The most distinctive residue of the site was a cysteine, the first of the two in the Cys-Ile-Pro-Cys motif of a bacterial thioredoxin. In thioredoxins this pair of cysteines carries out the exchange of disulfide bonds. The binder was a small helical protein of 78 residues. Every complex described here was a computed model, and whether a mutation strengthened, weakened or left unchanged the binding was likewise judged by computation, not by experiment.

The target sequence was: MKEQESATADNPLSKALKSKRPVLADFGRGTCIPCKMMQPILEKLQKEYAGKAEVLIIDVGEYAALARKYKIMMIPTQIFFDPSGKEVYRHQGFMPEQDIIAQLKKMGVE

The starting binder sequence was: DEEEEAIKVLRKIIRLLKEIERRSSSYAIINQADGLQTAIEFFLEEVANGGASESEIRRYSRYYQRLAKEILKAAAAQ

The predicted pose of the binder on its target:
Amino acid sequence: MKEQESATADNPLSKALKSKRPVLADFGRGTCIPCKMMQPILEKLQKEYAGKAEVLIIDVGEYAALARKYKIMMIPTQIFFDPSGKEVYRHQGFMPEQDIIAQLKKMGVE
Amino acid sequence: DEEEEAIKVLRKIIRLLKEIERRSSSYAIINQADGLQTAIEFFLEEVANGGASESEIRRYSRYYQRLAKEILKAAAAQ
Repeated sequence: MKEQESATADNPLSKALKSKRPVLADFGRGTCIPCKMMQPILEKLQKEYAGKAEVLIIDVGEYAALARKYKIMMIPTQIFFDPSGKEVYRHQGFMPEQDIIAQLKKMGVE
Repeated sequence: DEEEEAIKVLRKIIRLLKEIERRSSSYAIINQADGLQTAIEFFLEEVANGGASESEIRRYSRYYQRLAKEILKAAAAQ
């Protein structure tokens, strides 16, 4: 099976990984309470880290194949990728803004 | 049949999580239960669509059971 074909330009994570910047991808669903709590945090960080890190909000229903590829078993799940596209950390459940900022600092992002 | 039993267990877990959400006074516990409930519901959709292998169904079911037990423990400590 050629799964590489599903990584087209329409895949938001594959686009972000091409940026060669650190990536934070939040996998969730808009009906999930802790996912809703994540959204304002992620939108704020998306603005604050523009040009420094890619911050993505990915709906698992809309991108089911992508969610399965990354073995998303709990929502929300945050996955952090370094500039080479390597997953370096993941967190399951609600992740406070302070913890996200701390993880990005560990990855060299201010 | 193992698949059918796993589905029955997962549906029972969903009912349990909904009860925890209704009765708990802790936002942290409610949020954990809601997130797990939503994840299990999504997984069951994938199973119904043929999107999960038998080994995945077994693995995810065990994982969901473990997480549900942790939430139950936290709720009981209230």

The motif cysteine is C32 of the target. Around it lay a mostly greasy surface made of I33, P34, V60, G61, A64, M73, M74 and I75, with two positive charges, R29 and R68, at its sides. In the starting model, helix 2 of the binder crossed the motif, while helix 3 lay against M73. Each mutant below was compared with the parent, the best design up to that point.

The first mutation was G35I, in the middle of helix 2. In the parent, G35 made only slight contact with C32, P34, M74 and I75 of the target. The mutant was predicted to bind far worse, and G35 was kept. No reliable bound arrangement was found for it, so I35 could not be assigned contacts. A likely reason is size: isoleucine put a bulky side chain where glycine had none.

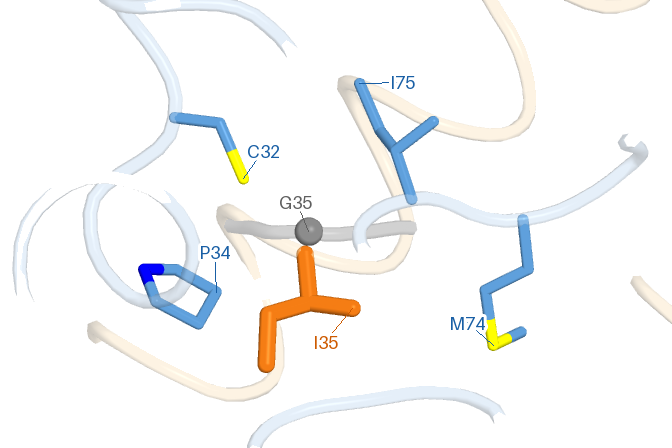
G35I in close-up, with the old side chain in gray, the new one in orange and target residues C32, P34, M74 and I75 in blue. Throughout, dashed lines are the polar contacts of just the one model drawn; the discussion ignores those that don't recur across predictions.

The next mutation, G51A, fell in the loop between helices 2 and 3, where the backbone of G51 hydrogen-bonded to R68 of the target. This mutant came out ahead in the prediction and became the parent. A51 kept the same backbone hydrogen bond, so the contacts did not explain the gain.

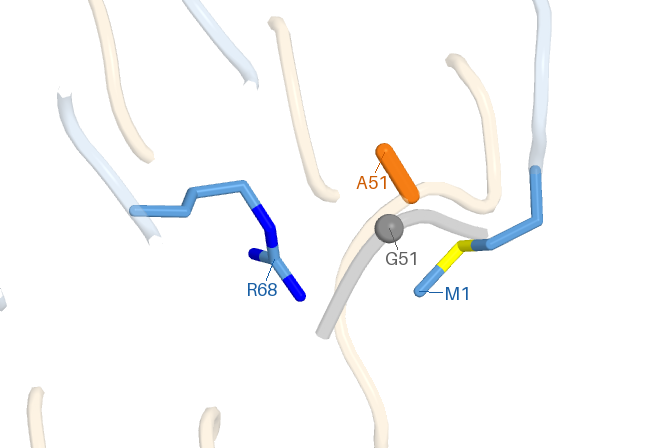
G51A in close-up, with target residues M1 and R68.

Two mutations were then made together, F43Y in helix 2 and Y60R in helix 3. F43 had no lasting contact with the target, whereas Y60 packed against M73. The double mutant was superior by the score and both mutations were carried forward. Y43 still did not touch the target, and R60 still lay against M73, as the long arm of an arginine can. The pair was not separated, so neither mutation could be credited alone.

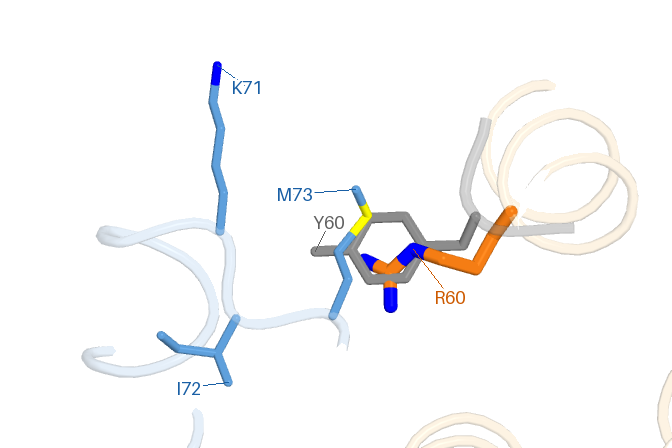
Y60R in close-up, with target residues K71, I72 and M73.

Another pair followed in helix 3, Y63F and Y64K. In the parent, Y63 packed against M73, and the side chain of Y64 hydrogen-bonded to the backbone of the same methionine. The double mutant was expected to have greatly reduced affinity, and the parent stood. The model no longer settled on a dependable complex. Both mutations removed a tyrosine hydroxyl, which may have mattered, but the test could not say at which position.

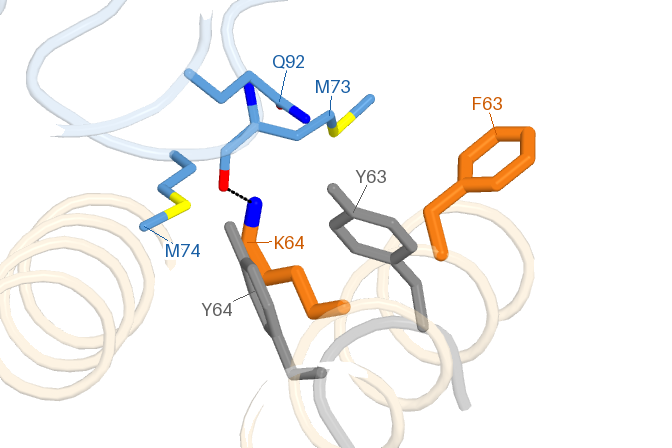
Y63F and Y64K in close-up, with target residues M73, M74 and Q92.

Position 35 was revisited with G35W, at a glycine that only grazed P34 and I75. By the score this mutant was far inferior, and it was set aside. The binder had moved to a different pose, in which W35 packed against V60, I72 and I75 and hydrogen-bonded to the backbone of I72. These new contacts did not make up for the change; the large indole was probably too big for the original arrangement.

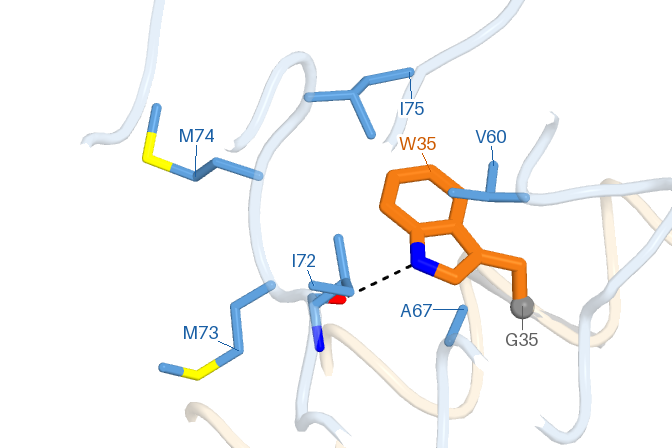
G35W in close-up, with the old binder laid onto the new pose and target residues V60, A67, I72, M73, M74 and I75.

The same glycine, with its light touch on P34 and I75, was next replaced in G35L. The mutant fell far behind the parent in the prediction, and glycine stayed. As with isoleucine, no convincing complex was obtained. Leucine has a different shape but similar bulk, which again suggested that there was little room for a side chain here.

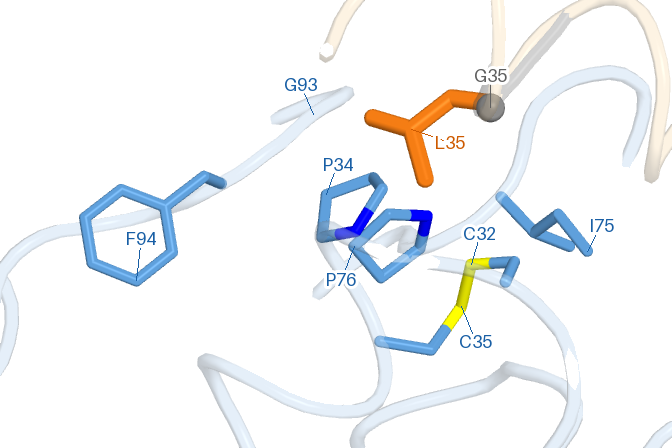
G35L in close-up, laid onto the parent's pose, with target residues C32, P34, C35, I75, P76, G93 and F94.

The mutation F42P also lay in helix 2. The ring of F42 packed against V60, G61 and A64, a greasy patch beside the motif. Affinity was expected to drop sharply, and the mutant was not adopted. Its placement on the target was too uncertain to list contacts. Proline offers no aromatic ring and fits poorly inside a helix, so either loss could have contributed.

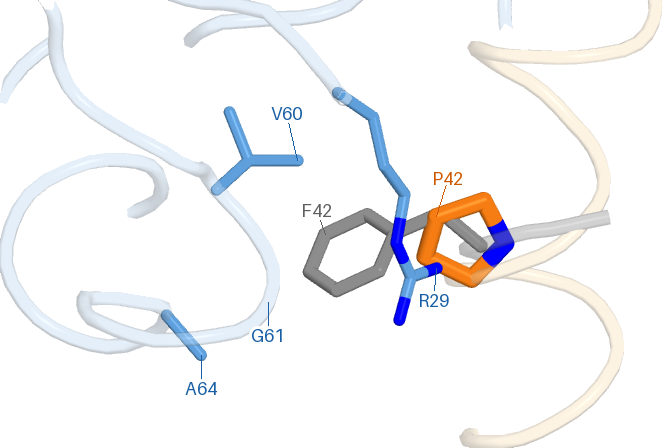
F42P in close-up, laid onto the parent's pose, with target residues R29, V60, G61 and A64.

In D34E, an acid was exchanged for a longer acid. The side chain of D34 hydrogen-bonded to the backbone of I33, and the residue also packed against I33 and P34. The mutant was predicted to bind far worse, so D34 remained. The model gave no firm position for E34 at the interface. Since the charge was unchanged, the extra length of glutamate was the likeliest problem.

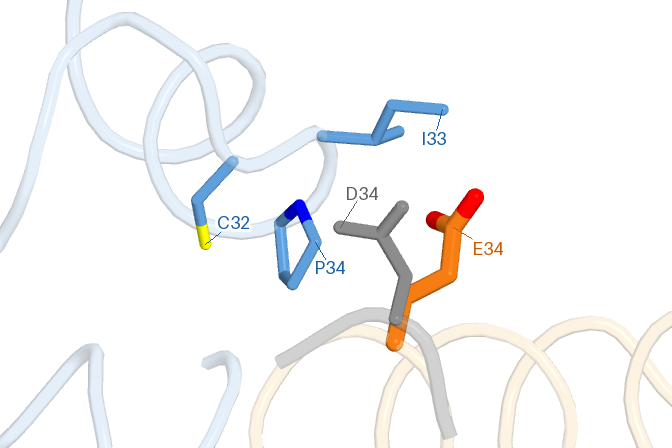
D34E in close-up, with target residues C32, I33 and P34.

R60F tested the arginine of helix 3 that lay against M73. This mutant was greatly inferior by the score, and R60 was retained. F60 still packed against M73, but L36 of the binder lost its contact with M74. Touching M73 was evidently not enough in the model; the loss of arginine's positive charge may have played a part.

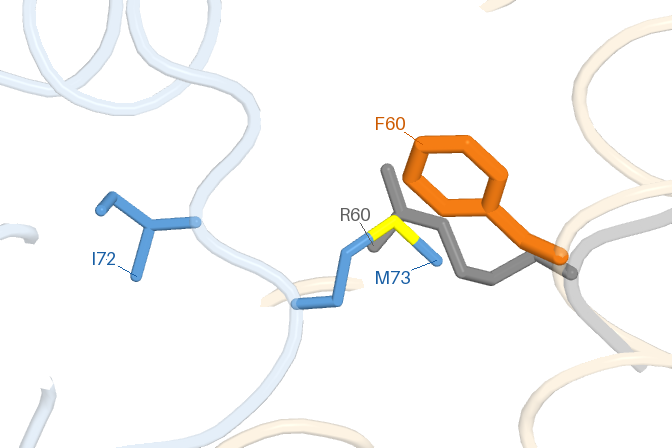
R60F in close-up, with target residues I72 and M73.

The loop was changed again in A51D, where A51 only brushed R68. The mutant came out behind in the prediction, by a plain rather than a large margin, and A51 was kept. D51 had no lasting contact with the target. An acid near an arginine might have been thought favorable, but no such pairing appeared, and the contacts left the loss largely unexplained.

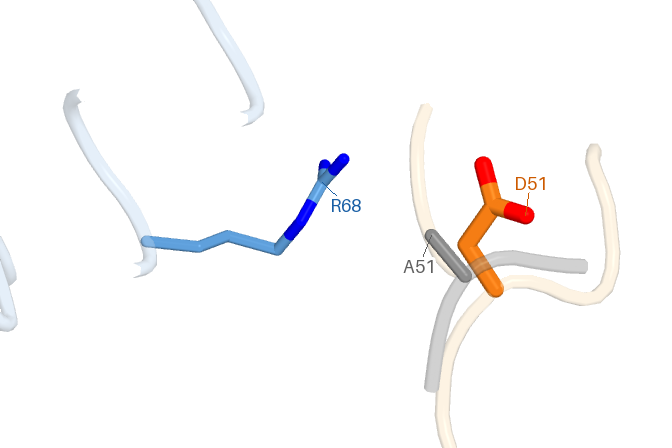
A51D in close-up, with target residue R68.

T38L changed the helix 2 residue that packed against R29, C32 and I75. Affinity was expected to be strongly reduced, and the parent was unchanged. L38 touched only C32, and D34 no longer packed against P34. Leucine is larger than threonine and lacks its hydroxyl, so it may have suited this small, partly polar spot less well.

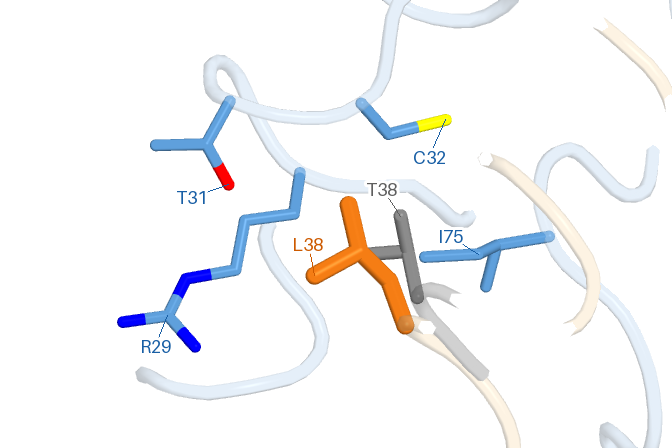
T38L in close-up, with target residues R29, T31, C32 and I75.

D34F and A51D were then combined. D34 held the backbone of I33 through its side chain and packed against I33 and P34, while A51 only skimmed R68. The double mutant was predicted to bind far worse and was dropped. No trustworthy pose emerged. A51D alone had cost less against the same parent, so D34F probably added to the damage, perhaps because phenylalanine cannot replace the hydrogen bond of an acid.

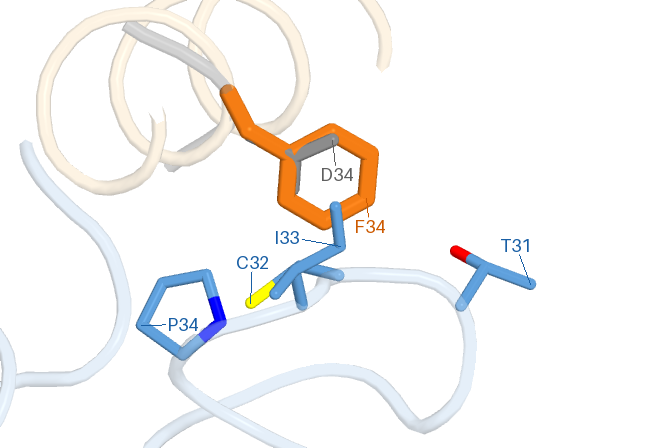
D34F in close-up, laid onto the parent's pose, with target residues T31, C32, I33 and P34.

D1S and Y64A were also made together. D1, at the start of the chain, did not contact the target; Y64 hydrogen-bonded to the backbone of M73. The mutant was inferior by the score, though not drastically, and neither mutation was kept. A64 made no lasting contact, while Q32 of the binder newly packed against M74. The lost hydrogen bond was a plausible cause, although D1S could not be excluded.

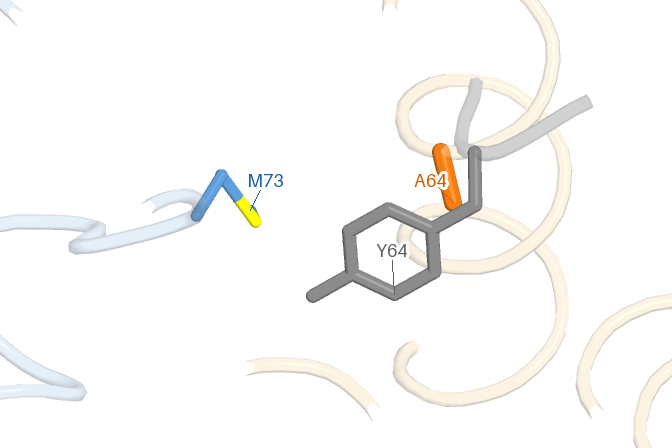
Y64A in close-up, with target residue M73.

R60Q replaced the same arginine, packed against M73, with a neutral polar residue. The mutant fell far behind in the prediction, and arginine stayed. The binder could not be placed with confidence. Glutamine is shorter and uncharged; as phenylalanine had also failed, the positive charge remained a possible common factor.

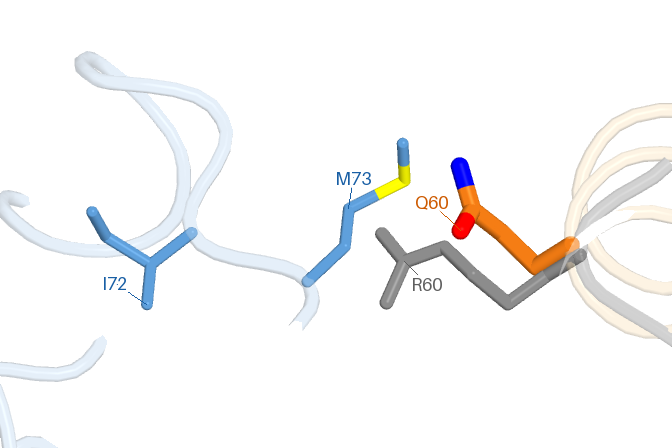
R60Q in close-up, laid onto the parent's pose, with target residues I72 and M73.

E45R reversed a charge in helix 2, where E45 formed a salt bridge with R29 of the target. A large loss of affinity was expected, and E45 was kept. No secure complex was modelled. The likely reason was simple: arginine would repel R29 where glutamate had attracted it.

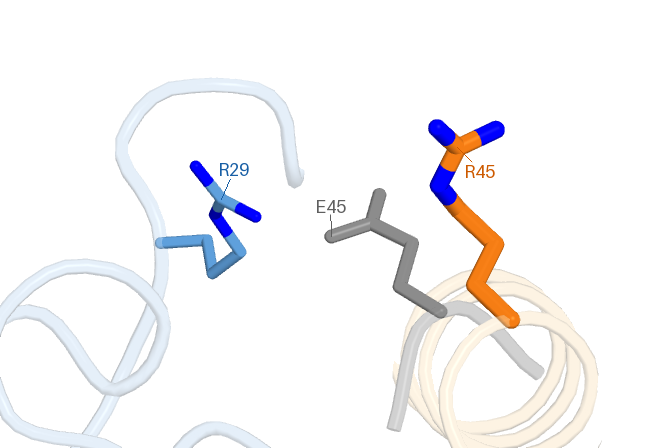
E45R in close-up, with target residue R29.

L17N lay in helix 1, and L17 did not touch the target. The mutant was predicted to bind better and became the parent. N17 made no target contact either, but elsewhere A39 now packed against I75, and F42 gained A67 and I75 while giving up G61. How a mutation away from the interface brought this about was not evident from the contacts.

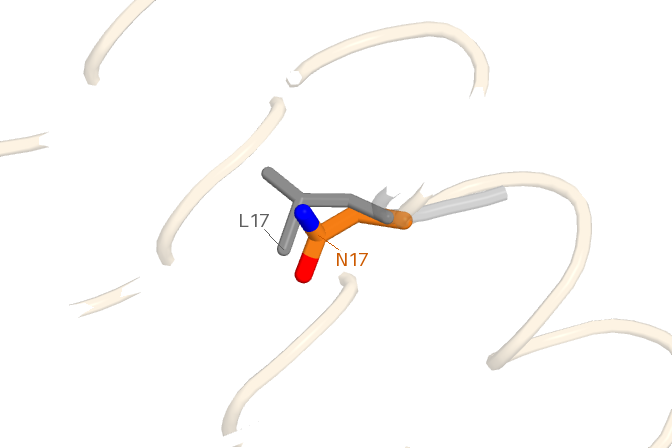
L17N in close-up, with no target residue near enough to be drawn.

In I30V, a helix 2 residue that made only marginal contact with I33 was shortened. The mutant was far inferior by the score, and I30 remained. V30 grazed I33 just as before, but the contacts of A39 with I75 and of F42 with A67 and I75 disappeared. The smaller side chain may have disturbed the packing indirectly.

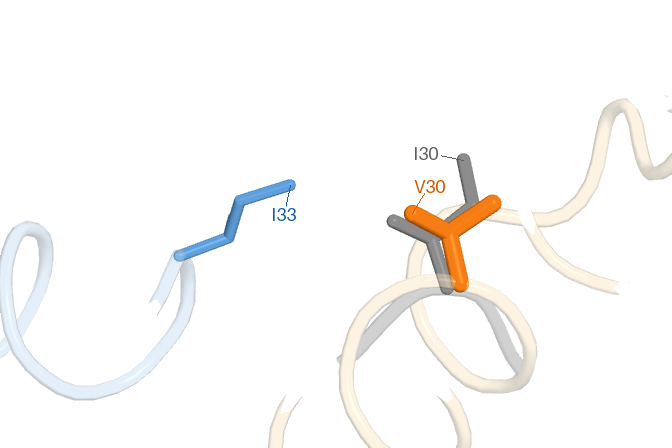
I30V in close-up, with target residue I33.

L36F enlarged the helix 2 residue that packed against M74. It was expected to reduce affinity greatly, and leucine was kept. F36 still packed against M74 and F42 regained G61, but A39 and F42 both lost I75. The bulkier ring probably kept its own contact at the expense of its neighbors'.

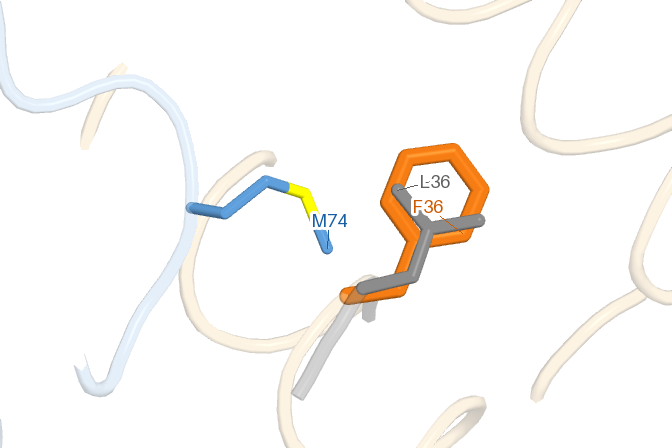
L36F in close-up, with target residue M74.

Y64F removed only the hydroxyl of Y64, whose side chain hydrogen-bonded to the backbone of M73. The mutant came out far behind in the prediction, and the parent was retained. No reliable pose was found. Phenylalanine keeps the ring but cannot form that hydrogen bond, which was the likely reason for the loss.

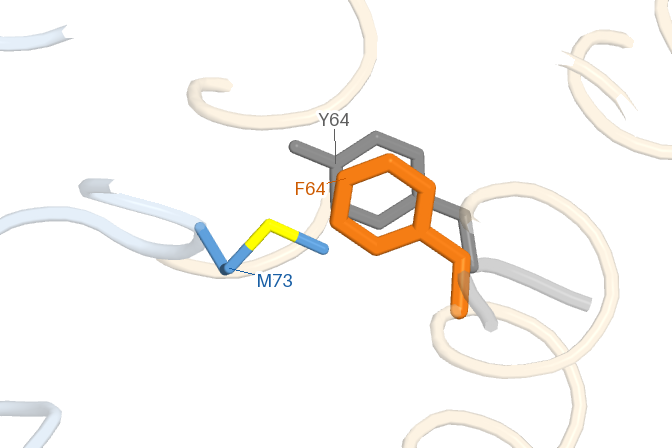
Y64F in close-up, with target residue M73.

The best design overall was therefore the parent carrying G51A, F43Y, Y60R and L17N, which was predicted to bind far better than the starting binder. In its model, E46 also formed a salt bridge with R68, and Y63 hydrogen-bonded to Q92.

The final binder sequence was: DEEEEAIKVLRKIIRLNKEIERRSSSYAIINQADGLQTAIEFYLEEVANGAASESEIRRRSRYYQRLAKEILKAAAAQ

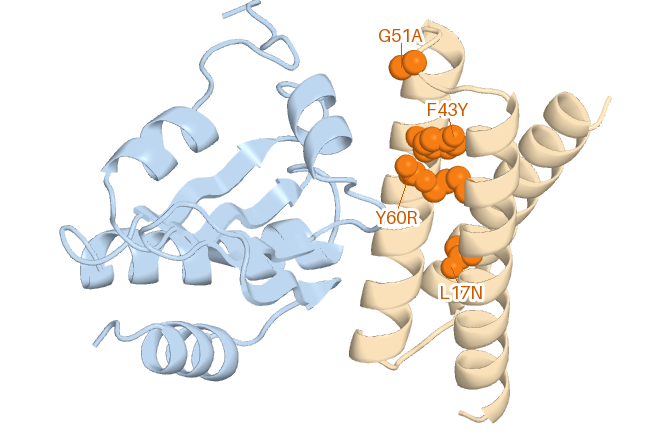
The whole final complex, with the target in pale blue, the binder in pale orange and the side chains that differ from the start as orange spheres.

For this target, the predictions favored a helix lying close over the cysteine motif. Position 35 called for glycine, as isoleucine, leucine and tryptophan all failed there. Position 34 called for aspartate: glutamate failed alone, and phenylalanine failed in company with A51D. Threonine at 38 and leucine at 36 were preferred to the larger side chains tried, and isoleucine at 30 to the smaller valine. Phenylalanine at 42 filled the greasy patch around V60 and A64, though only proline was tested against it. An acid at 45 suited R29, and a positive charge there was to be avoided.

On helix 3, tyrosine at 64 was favored for its hydrogen bond to the backbone of M73; phenylalanine alone was enough to lose the predicted complex. Tyrosine at 63 contacted M73 and Q92, but was only tested together with position 64. Arginine at 60 was preferred to phenylalanine and glutamine, while its advantage over the original tyrosine remained tied to F43Y. In the loop, alanine at 51 was favored over both glycine and aspartate. Finally, the gain from L17N showed that positions away from the interface deserve testing too, even when the contacts do not explain their effect.